# Substitutions in a minibinder against the mRNA interferase RelE/StbE

The binder covers a mostly helical surface of the mRNA interferase RelE/StbE from Bacillales, where hydrophobic side chains lie among charged ones beside a loop. Every structure and binding effect here is predicted by computation, not measured in a laboratory.

Target: MEKIDQINELLEPFNVIVYFSKESFDDLSSYDKNQQEKIIALIIRRGMTGPLIKPQGIGEPLRDELKGFTKIKPKNMALRIVYRPVIHDKIIRMEIIAIGPRDKEKVYRLAAKRLQSFDQ

Starting design, a 94-residue minibinder: DEIERAIAGSSDEEREKVIDRPKFLIRIMVLILNENDDDDIGDETRAMIRPVDDFLSSRYSEAEKLAESGNFDPFLRVFRRILREFFRVMKRLR

Backbone model:
């Protein structure tokens, strides 16, 4: 998708690439254009400031089935972006698994359910 | 670069398509700098971003006007300045 290519263009100098699964791309696409752009900006900013899990980056680790994953939680939006940072050579991949409302841990349950097909 | 080459050899419709990518990137860069509410960044980072945010906000308006009036060469110059200043600041953050 052209938007993903543009995200990765901005992140190239930071040795970061962003990957969306079909499901997480559908999540992004379900938001209106203004919200999509805000979500994209948050992903890019995380990639530029420290996409790894603490202490190597700024990501708070998730627990249980989502061990190895972290999240971006914008203050003014009622959603969370769940991704897994994976180091491959000198490049960090931000593997986005789910974007969804923060209420009642819905996004985390969705992410856990998607894990079965995420590594294909 | 590839964008400038495409403009030189293209129709006006193709030229407008070529600048869609820079326009999108400028908008994203503005949003990255203007989303100061992210709990993940601290006050020191916000203070380093603020001067660039002011610069990019004024240049974003200038770039949009240039693109709308078909002034693509000046638009690309403004775009390159925005890109350079944005990465200068963001590289200092990490």

Each candidate substitutes binder residues in the working design, the best so far, and is compared with it.

## F24Y and R27K

Problem: In binder helix 2, F24 rests on target K3 and Q6, and R27 forms a salt bridge with target E37. What do tyrosine and lysine do?

Solution: Predicted affinity holds steady, so the starting design stays. Y24 touches target Q6 and E37, and K27 keeps the bridge, suggesting that either positive side chain serves.

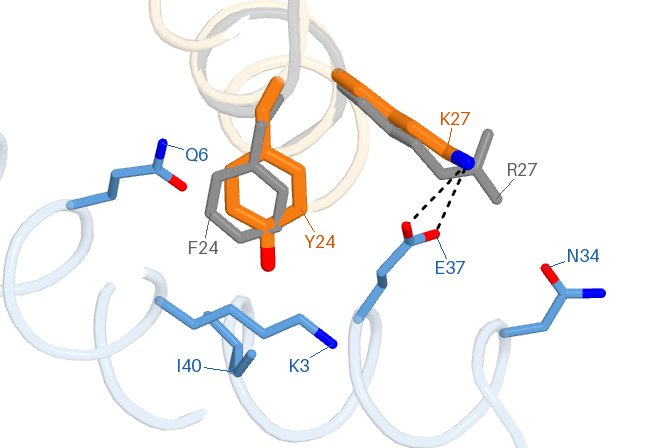
F24Y and R27K near target K3, Q6 and E37, with old side chains gray, new ones orange and target residues blue. These views use one predicted model apiece and draw its polar contacts as dashes; some don't hold up in repeat predictions, and the text doesn't count them.

## F87M

Problem: F87, in binder helix 4, lies against target L10, P13 and F14. How does methionine compare?

Solution: Computed binding goes up, making this the working design. M87 keeps target L10 and F14 and trades P13 for M48. A flexible chain may fit this hydrophobic patch better than a rigid ring.

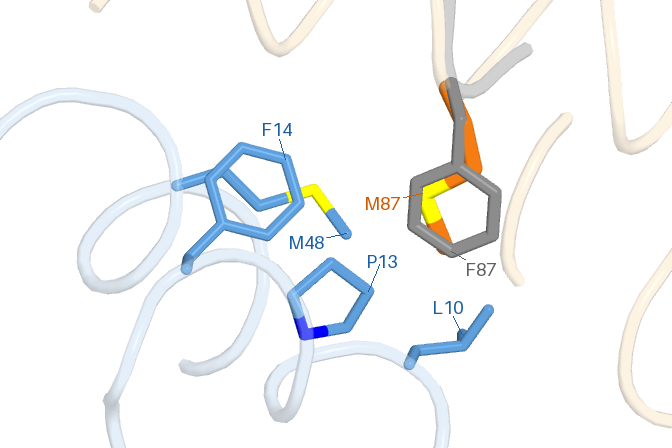
F87M with target L10, P13, F14 and M48.

## F24L, R27K and D40V

Problem: Binder F24 touches target K3 and Q6, R27 pairs with target E37, and loop residue D40 pairs with target R46. What follows when all three change?

Solution: Computed binding is about level, and the candidate is dropped. L24 touches target Q6 and E37, K27 keeps its bridge, and V40 has no lasting contact. New loop contacts with target K38, L42 and K75 may offset the losses.

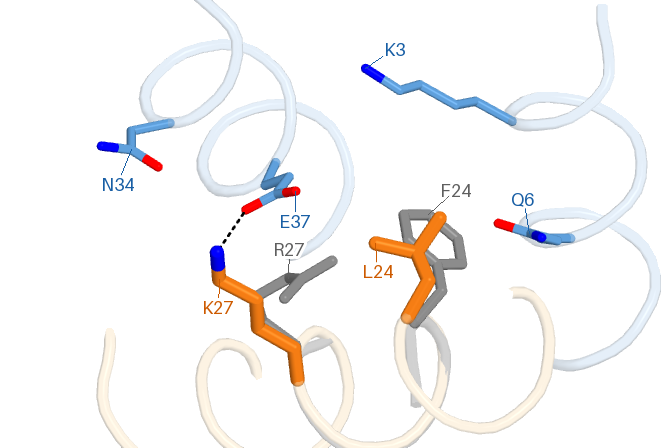
F24L and R27K near target K3, Q6 and E37.

## L25Q and N36F

Problem: L25, in binder helix 2, sits on target Q6 and L10, while loop residue N36 grazes target N76. How do glutamine and phenylalanine fare?

Solution: Predicted affinity rises, and both are kept. Q25 hydrogen-bonds to target E9 while still touching L10, and F36 lies against target R45. Glutamine plausibly suits the polar edge of a hydrophobic patch, but the loop's contacts also rearrange, and neither substitution is isolated.

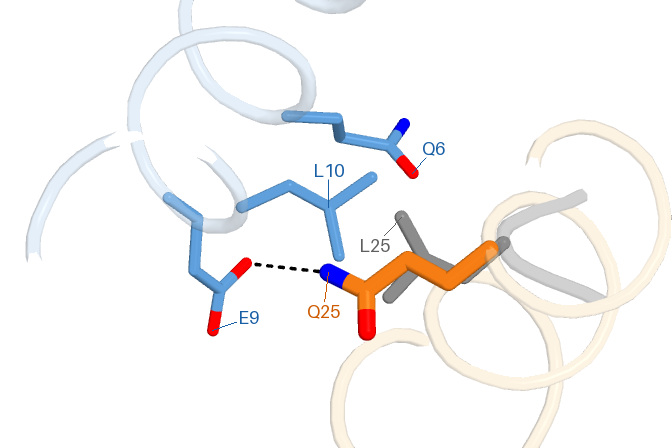
L25Q with target Q6, E9 and L10.

## D1S and M48A

Problem: The binder's N-terminal D1 and its own M48, in helix 3, make no stable target contact. Does shrinking them matter?

Solution: Predicted affinity is essentially unchanged, and neither is kept. The new residues also stay off the interface, which likely explains it.

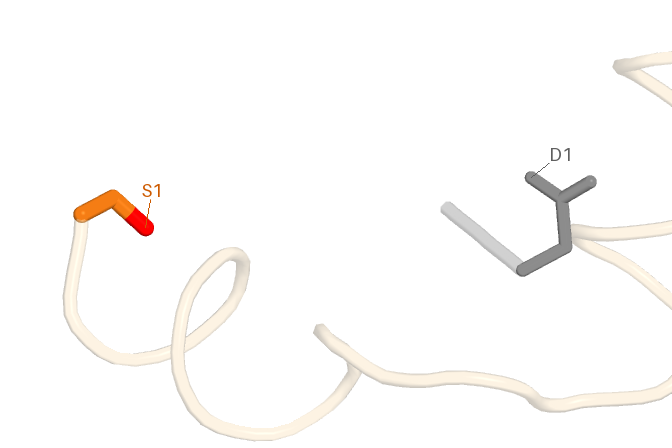
D1S, with the old binder laid onto the new pose and no target residue near enough to draw.

## L31F and D39N

Problem: L31, in binder helix 2, touches target E37 and K38, and loop residue D39 pairs with target R45. What do a ring and a neutral amide bring?

Solution: The pair is predicted to impair binding and is discarded. F31 lies on target K38 and A41, while N39 only brushes target R45 and K75. The lost salt bridge is a plausible cause, though the ring may contribute.

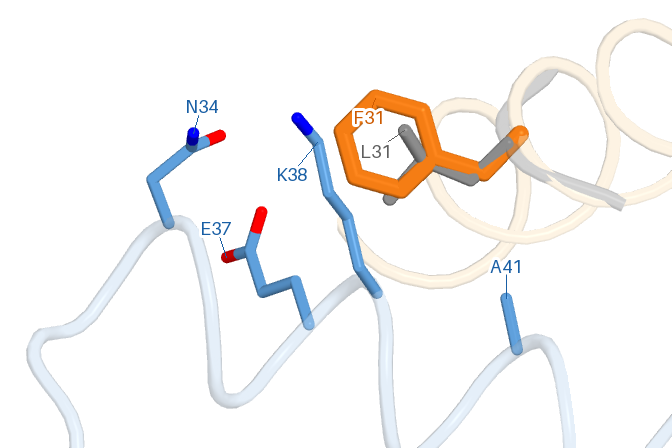
L31F with target E37, K38 and A41.

## I28F, F36L and F86I

Problem: Binder I28 nestles against target E37, I40 and A41, F36 against target R45, and F86, in helix 4, against target M48. What happens when these hydrophobic shapes change?

Solution: Computed binding goes down sharply, and the working design stands. The complex cannot be modelled reliably, so the new contacts are unknown. Crowding by a ring at 28 is one guess.

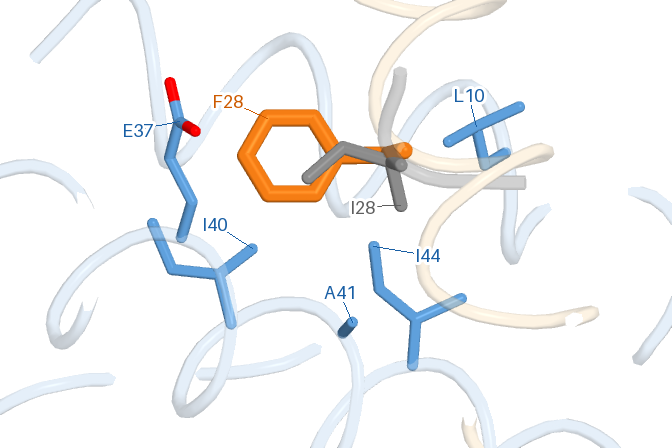
I28F near target E37, I40, A41 and I44.

## P22R and D38E

Problem: P22, in binder helix 2, has no regular target partner, and loop residue D38 hydrogen-bonds to target N76. What do arginine and glutamate do?

Solution: Together they are predicted to boost binding, and both carry forward. R22 forms a salt bridge with target E9, while E38 touches N76 without the hydrogen bond. Binder Q25 also bonds to the backbone of target Q6. The new charge pair may help, as may removing a helical proline.

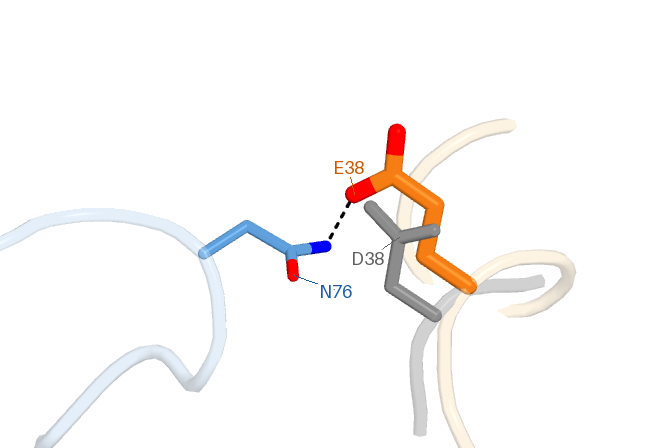
D38E beside target N76.

## I32M

Problem: I32, in binder helix 2, sits on target A41, I44 and R45. How does a longer, unbranched chain fare?

Solution: Predicted affinity falls, so isoleucine stays. M32 keeps those partners and adds target M48, so the contacts alone do not explain the drop. The site may prefer a compact, branched shape.

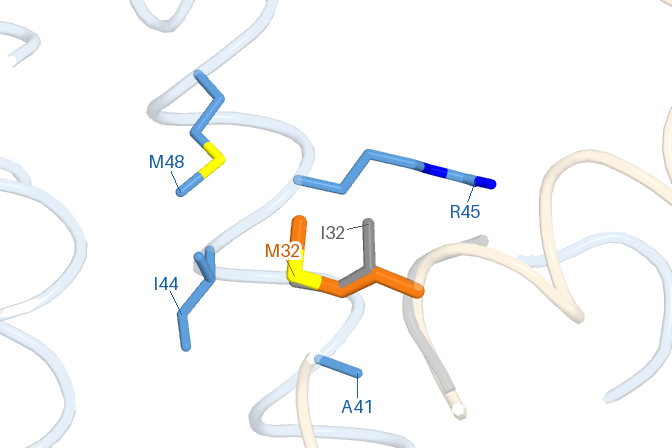
I32M with target A41, I44, R45 and M48.

## F24W, I32V and K91F

Problem: Binder F24 touches target K3, Q6 and I40, I32 touches target A41, I44 and R45, and K91, in helix 4, touches target F14. What comes of changing all three?

Solution: The set is predicted to improve binding and becomes the working design. W24 adds target I7 and a hydrogen bond to E37, V32 keeps the same partners, and F91 covers target P13 and F14. The new rings probably bury more hydrophobic surface, though this candidate cannot divide the credit.

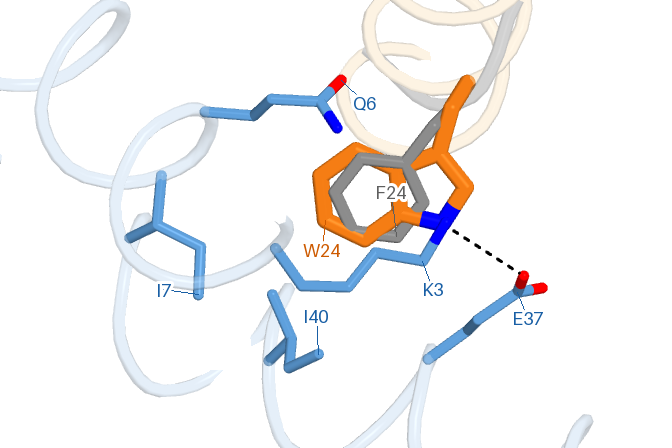
F24W with target K3, Q6, I7, E37 and I40.

## R21N and L31E

Problem: In binder helix 2, R21 pairs with target E2 and touches Q6, while L31 touches target E37. What if they become asparagine and glutamate?

Solution: Computed binding hardly moves, and neither is adopted. N21 hydrogen-bonds to target E2, and E31 lies against target K38 and A41. Both positions seem tolerant, unless their effects cancel.

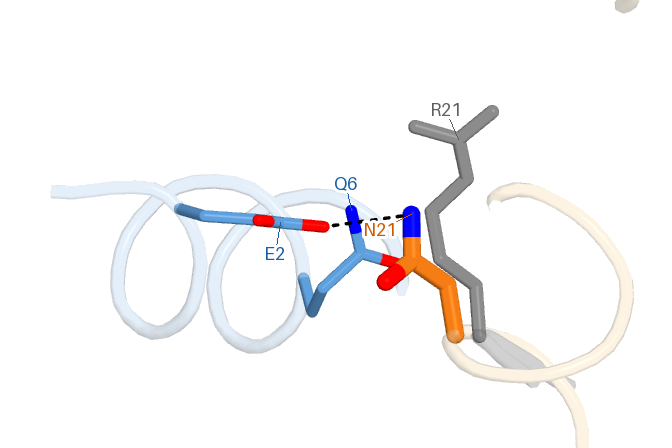
R21N with target E2 and Q6.

## W24M

Problem: Binder W24 contacts target K3, Q6, I7 and I40 and hydrogen-bonds to E37. How does methionine compare?

Solution: It is predicted to diminish binding, so tryptophan remains. M24 reaches only target K3 and Q6, and neighboring binder residues lose contacts too. Tryptophan's broad ring and its hydrogen-bonding NH likely both matter.

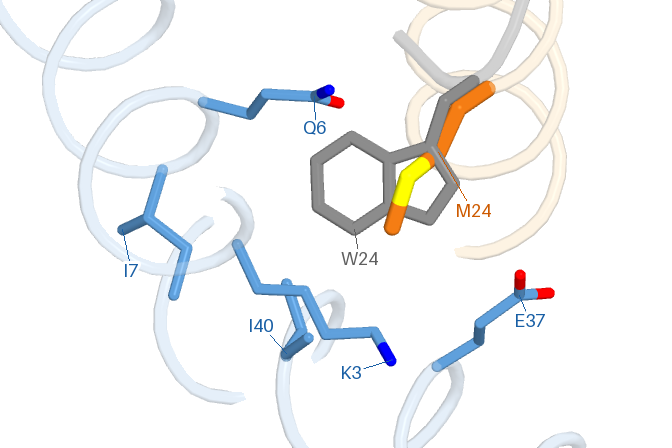
W24M with target K3, Q6, I7, E37 and I40.

## W24F and R27Y

Problem: Binder W24 spans target K3, Q6, I7, I40 and E37, while R27 pairs with E37 and hydrogen-bonds to target N34. What do phenylalanine and tyrosine do?

Solution: Computed binding goes down, and both are discarded. F24 touches only target K3 and Q6, and Y27 merely leans on E37. Both polar links to that glutamate are gone, which, with the smaller ring at 24, may explain the decline.

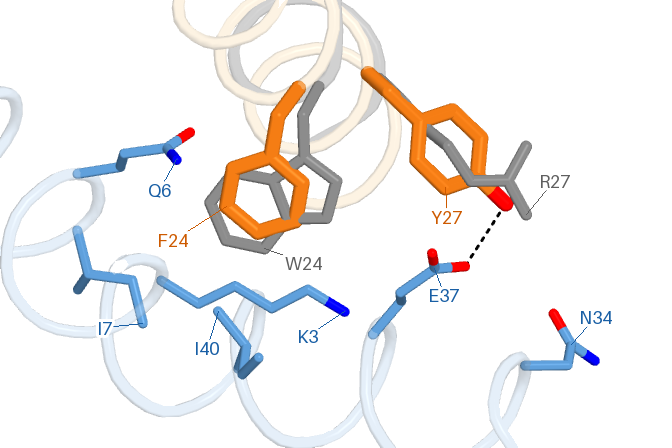
W24F and R27Y near target K3, Q6, N34, E37 and I40.

## R21Q

Problem: Binder R21 pairs with target E2 and touches Q6. What does removing only this charge do?

Solution: Predicted affinity stays about the same, and arginine is retained. Q21 hydrogen-bonds to target E2 and still touches Q6. As with asparagine, a neutral polar group seems sufficient.

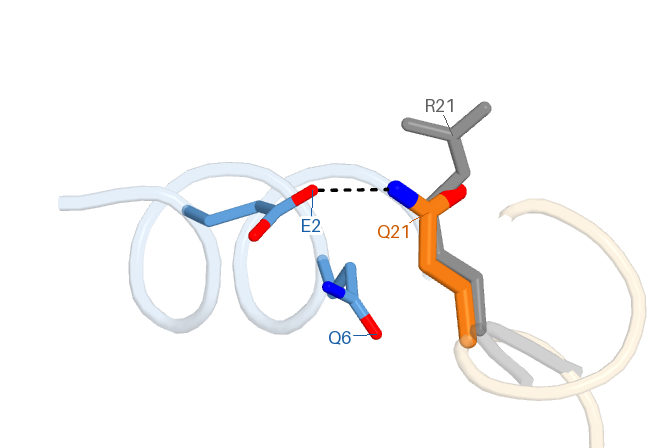
R21Q with target E2 and Q6.

## I28V, F86E and M90R

Problem: Binder I28 touches target E37 and I40. In helix 4, F86 rests on target M48, and M90 on target F14 and M48. What follows from one smaller side chain and two charged ones?

Solution: Predicted affinity falls steeply, and the candidate is dropped. The binder shifts, V28 touches target A41 instead, and E86 and R90 hold no lasting target contact. Charges probably suit this hydrophobic patch poorly, though V28 may share the blame.

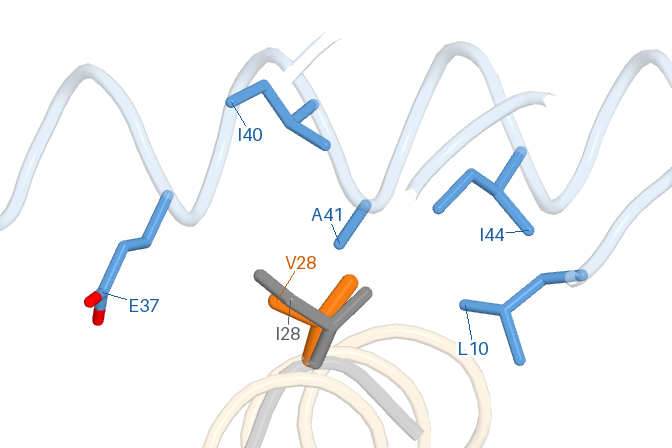
I28V near target E37, I40 and A41.

## D39E

Problem: D39, in the binder loop, forms a salt bridge with target R45. Does a longer acid change anything?

Solution: Computed binding shows no real change, so aspartate stays. E39 makes the same bridge, suggesting that length matters little here.

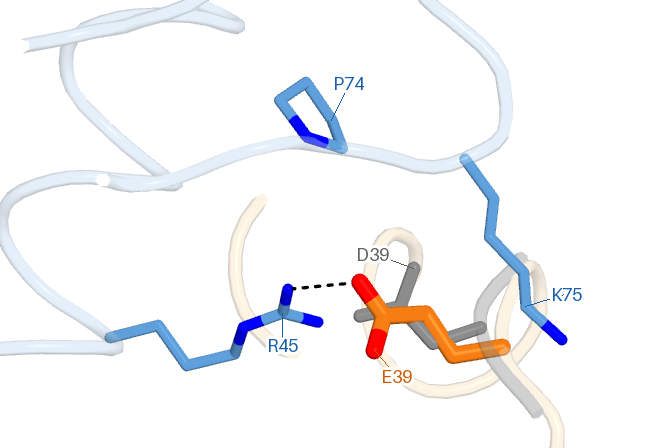
D39E near target R45, P74 and K75.

## V30I and E35V

Problem: V30, in binder helix 2, has no consistent target contact. Loop residue E35 touches target L42 and makes a backbone hydrogen bond to R45. How do isoleucine and valine fare?

Solution: Predicted affinity rises, and both are kept. I30 stays off the interface, while V35 retains the backbone bond and covers target A41 and L42. Valine plausibly suits these nonpolar neighbors better than an acid, though an indirect effect of I30 remains possible.

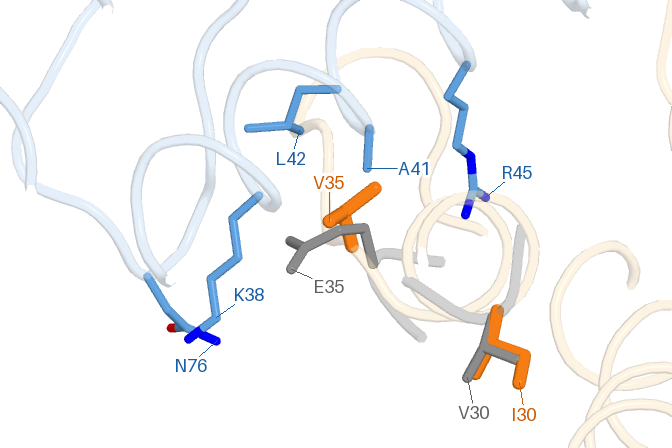
E35V and V30I, with target K38, A41, L42 and R45.

## What this target wants from a binder

The last candidate is the best overall, with a confidently modelled interface and far better predicted binding than the start. It carries P22R, F24W, L25Q, V30I, I32V, E35V, N36F, D38E, F87M and K91F.

Final design: DEIERAIAGSSDEEREKVIDRRKWQIRIMILVLNVFDEDDIGDETRAMIRPVDDFLSSRYSEAEKLAESGNFDPFLRVFRRILREFMRVMFRLR

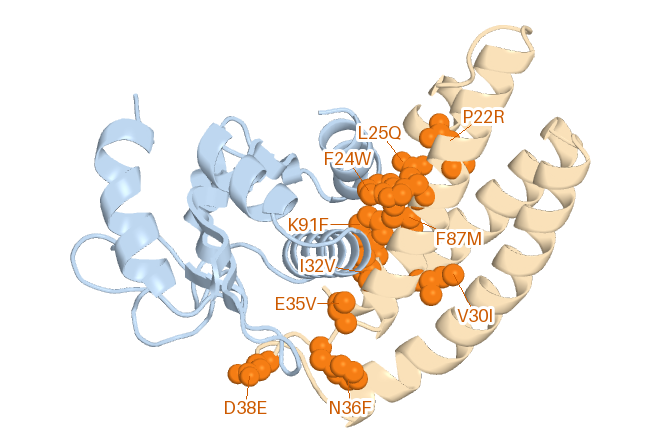
The final complex, with the target pale blue, the binder pale orange and side chains that differ from the start as orange spheres.

The predictions favor hydrophobic cover from two binder helices. Helix 2 does best with tryptophan at 24, reaching target I40 and E37, isoleucine at 28, and a compact branched residue at 32 against target A41 and I44, with valine at nearby 35. In helix 4, binder F86, M87, M90 and F91 cover target L10, P13, F14 and M48.

Around this core, the predictions favor complementary polar groups: arginine at 22 and glutamine at 25 for target E9, a positive charge at 27 for target E37, and loop acids facing target R45 and R46. Position 21 accepts neutral amides.

They disfavor methionine at 24 or 32. On the weaker evidence of combined substitutions, they also advise against charges at 86 and 90, reshaping 28, and removing the charge at 27 or 39.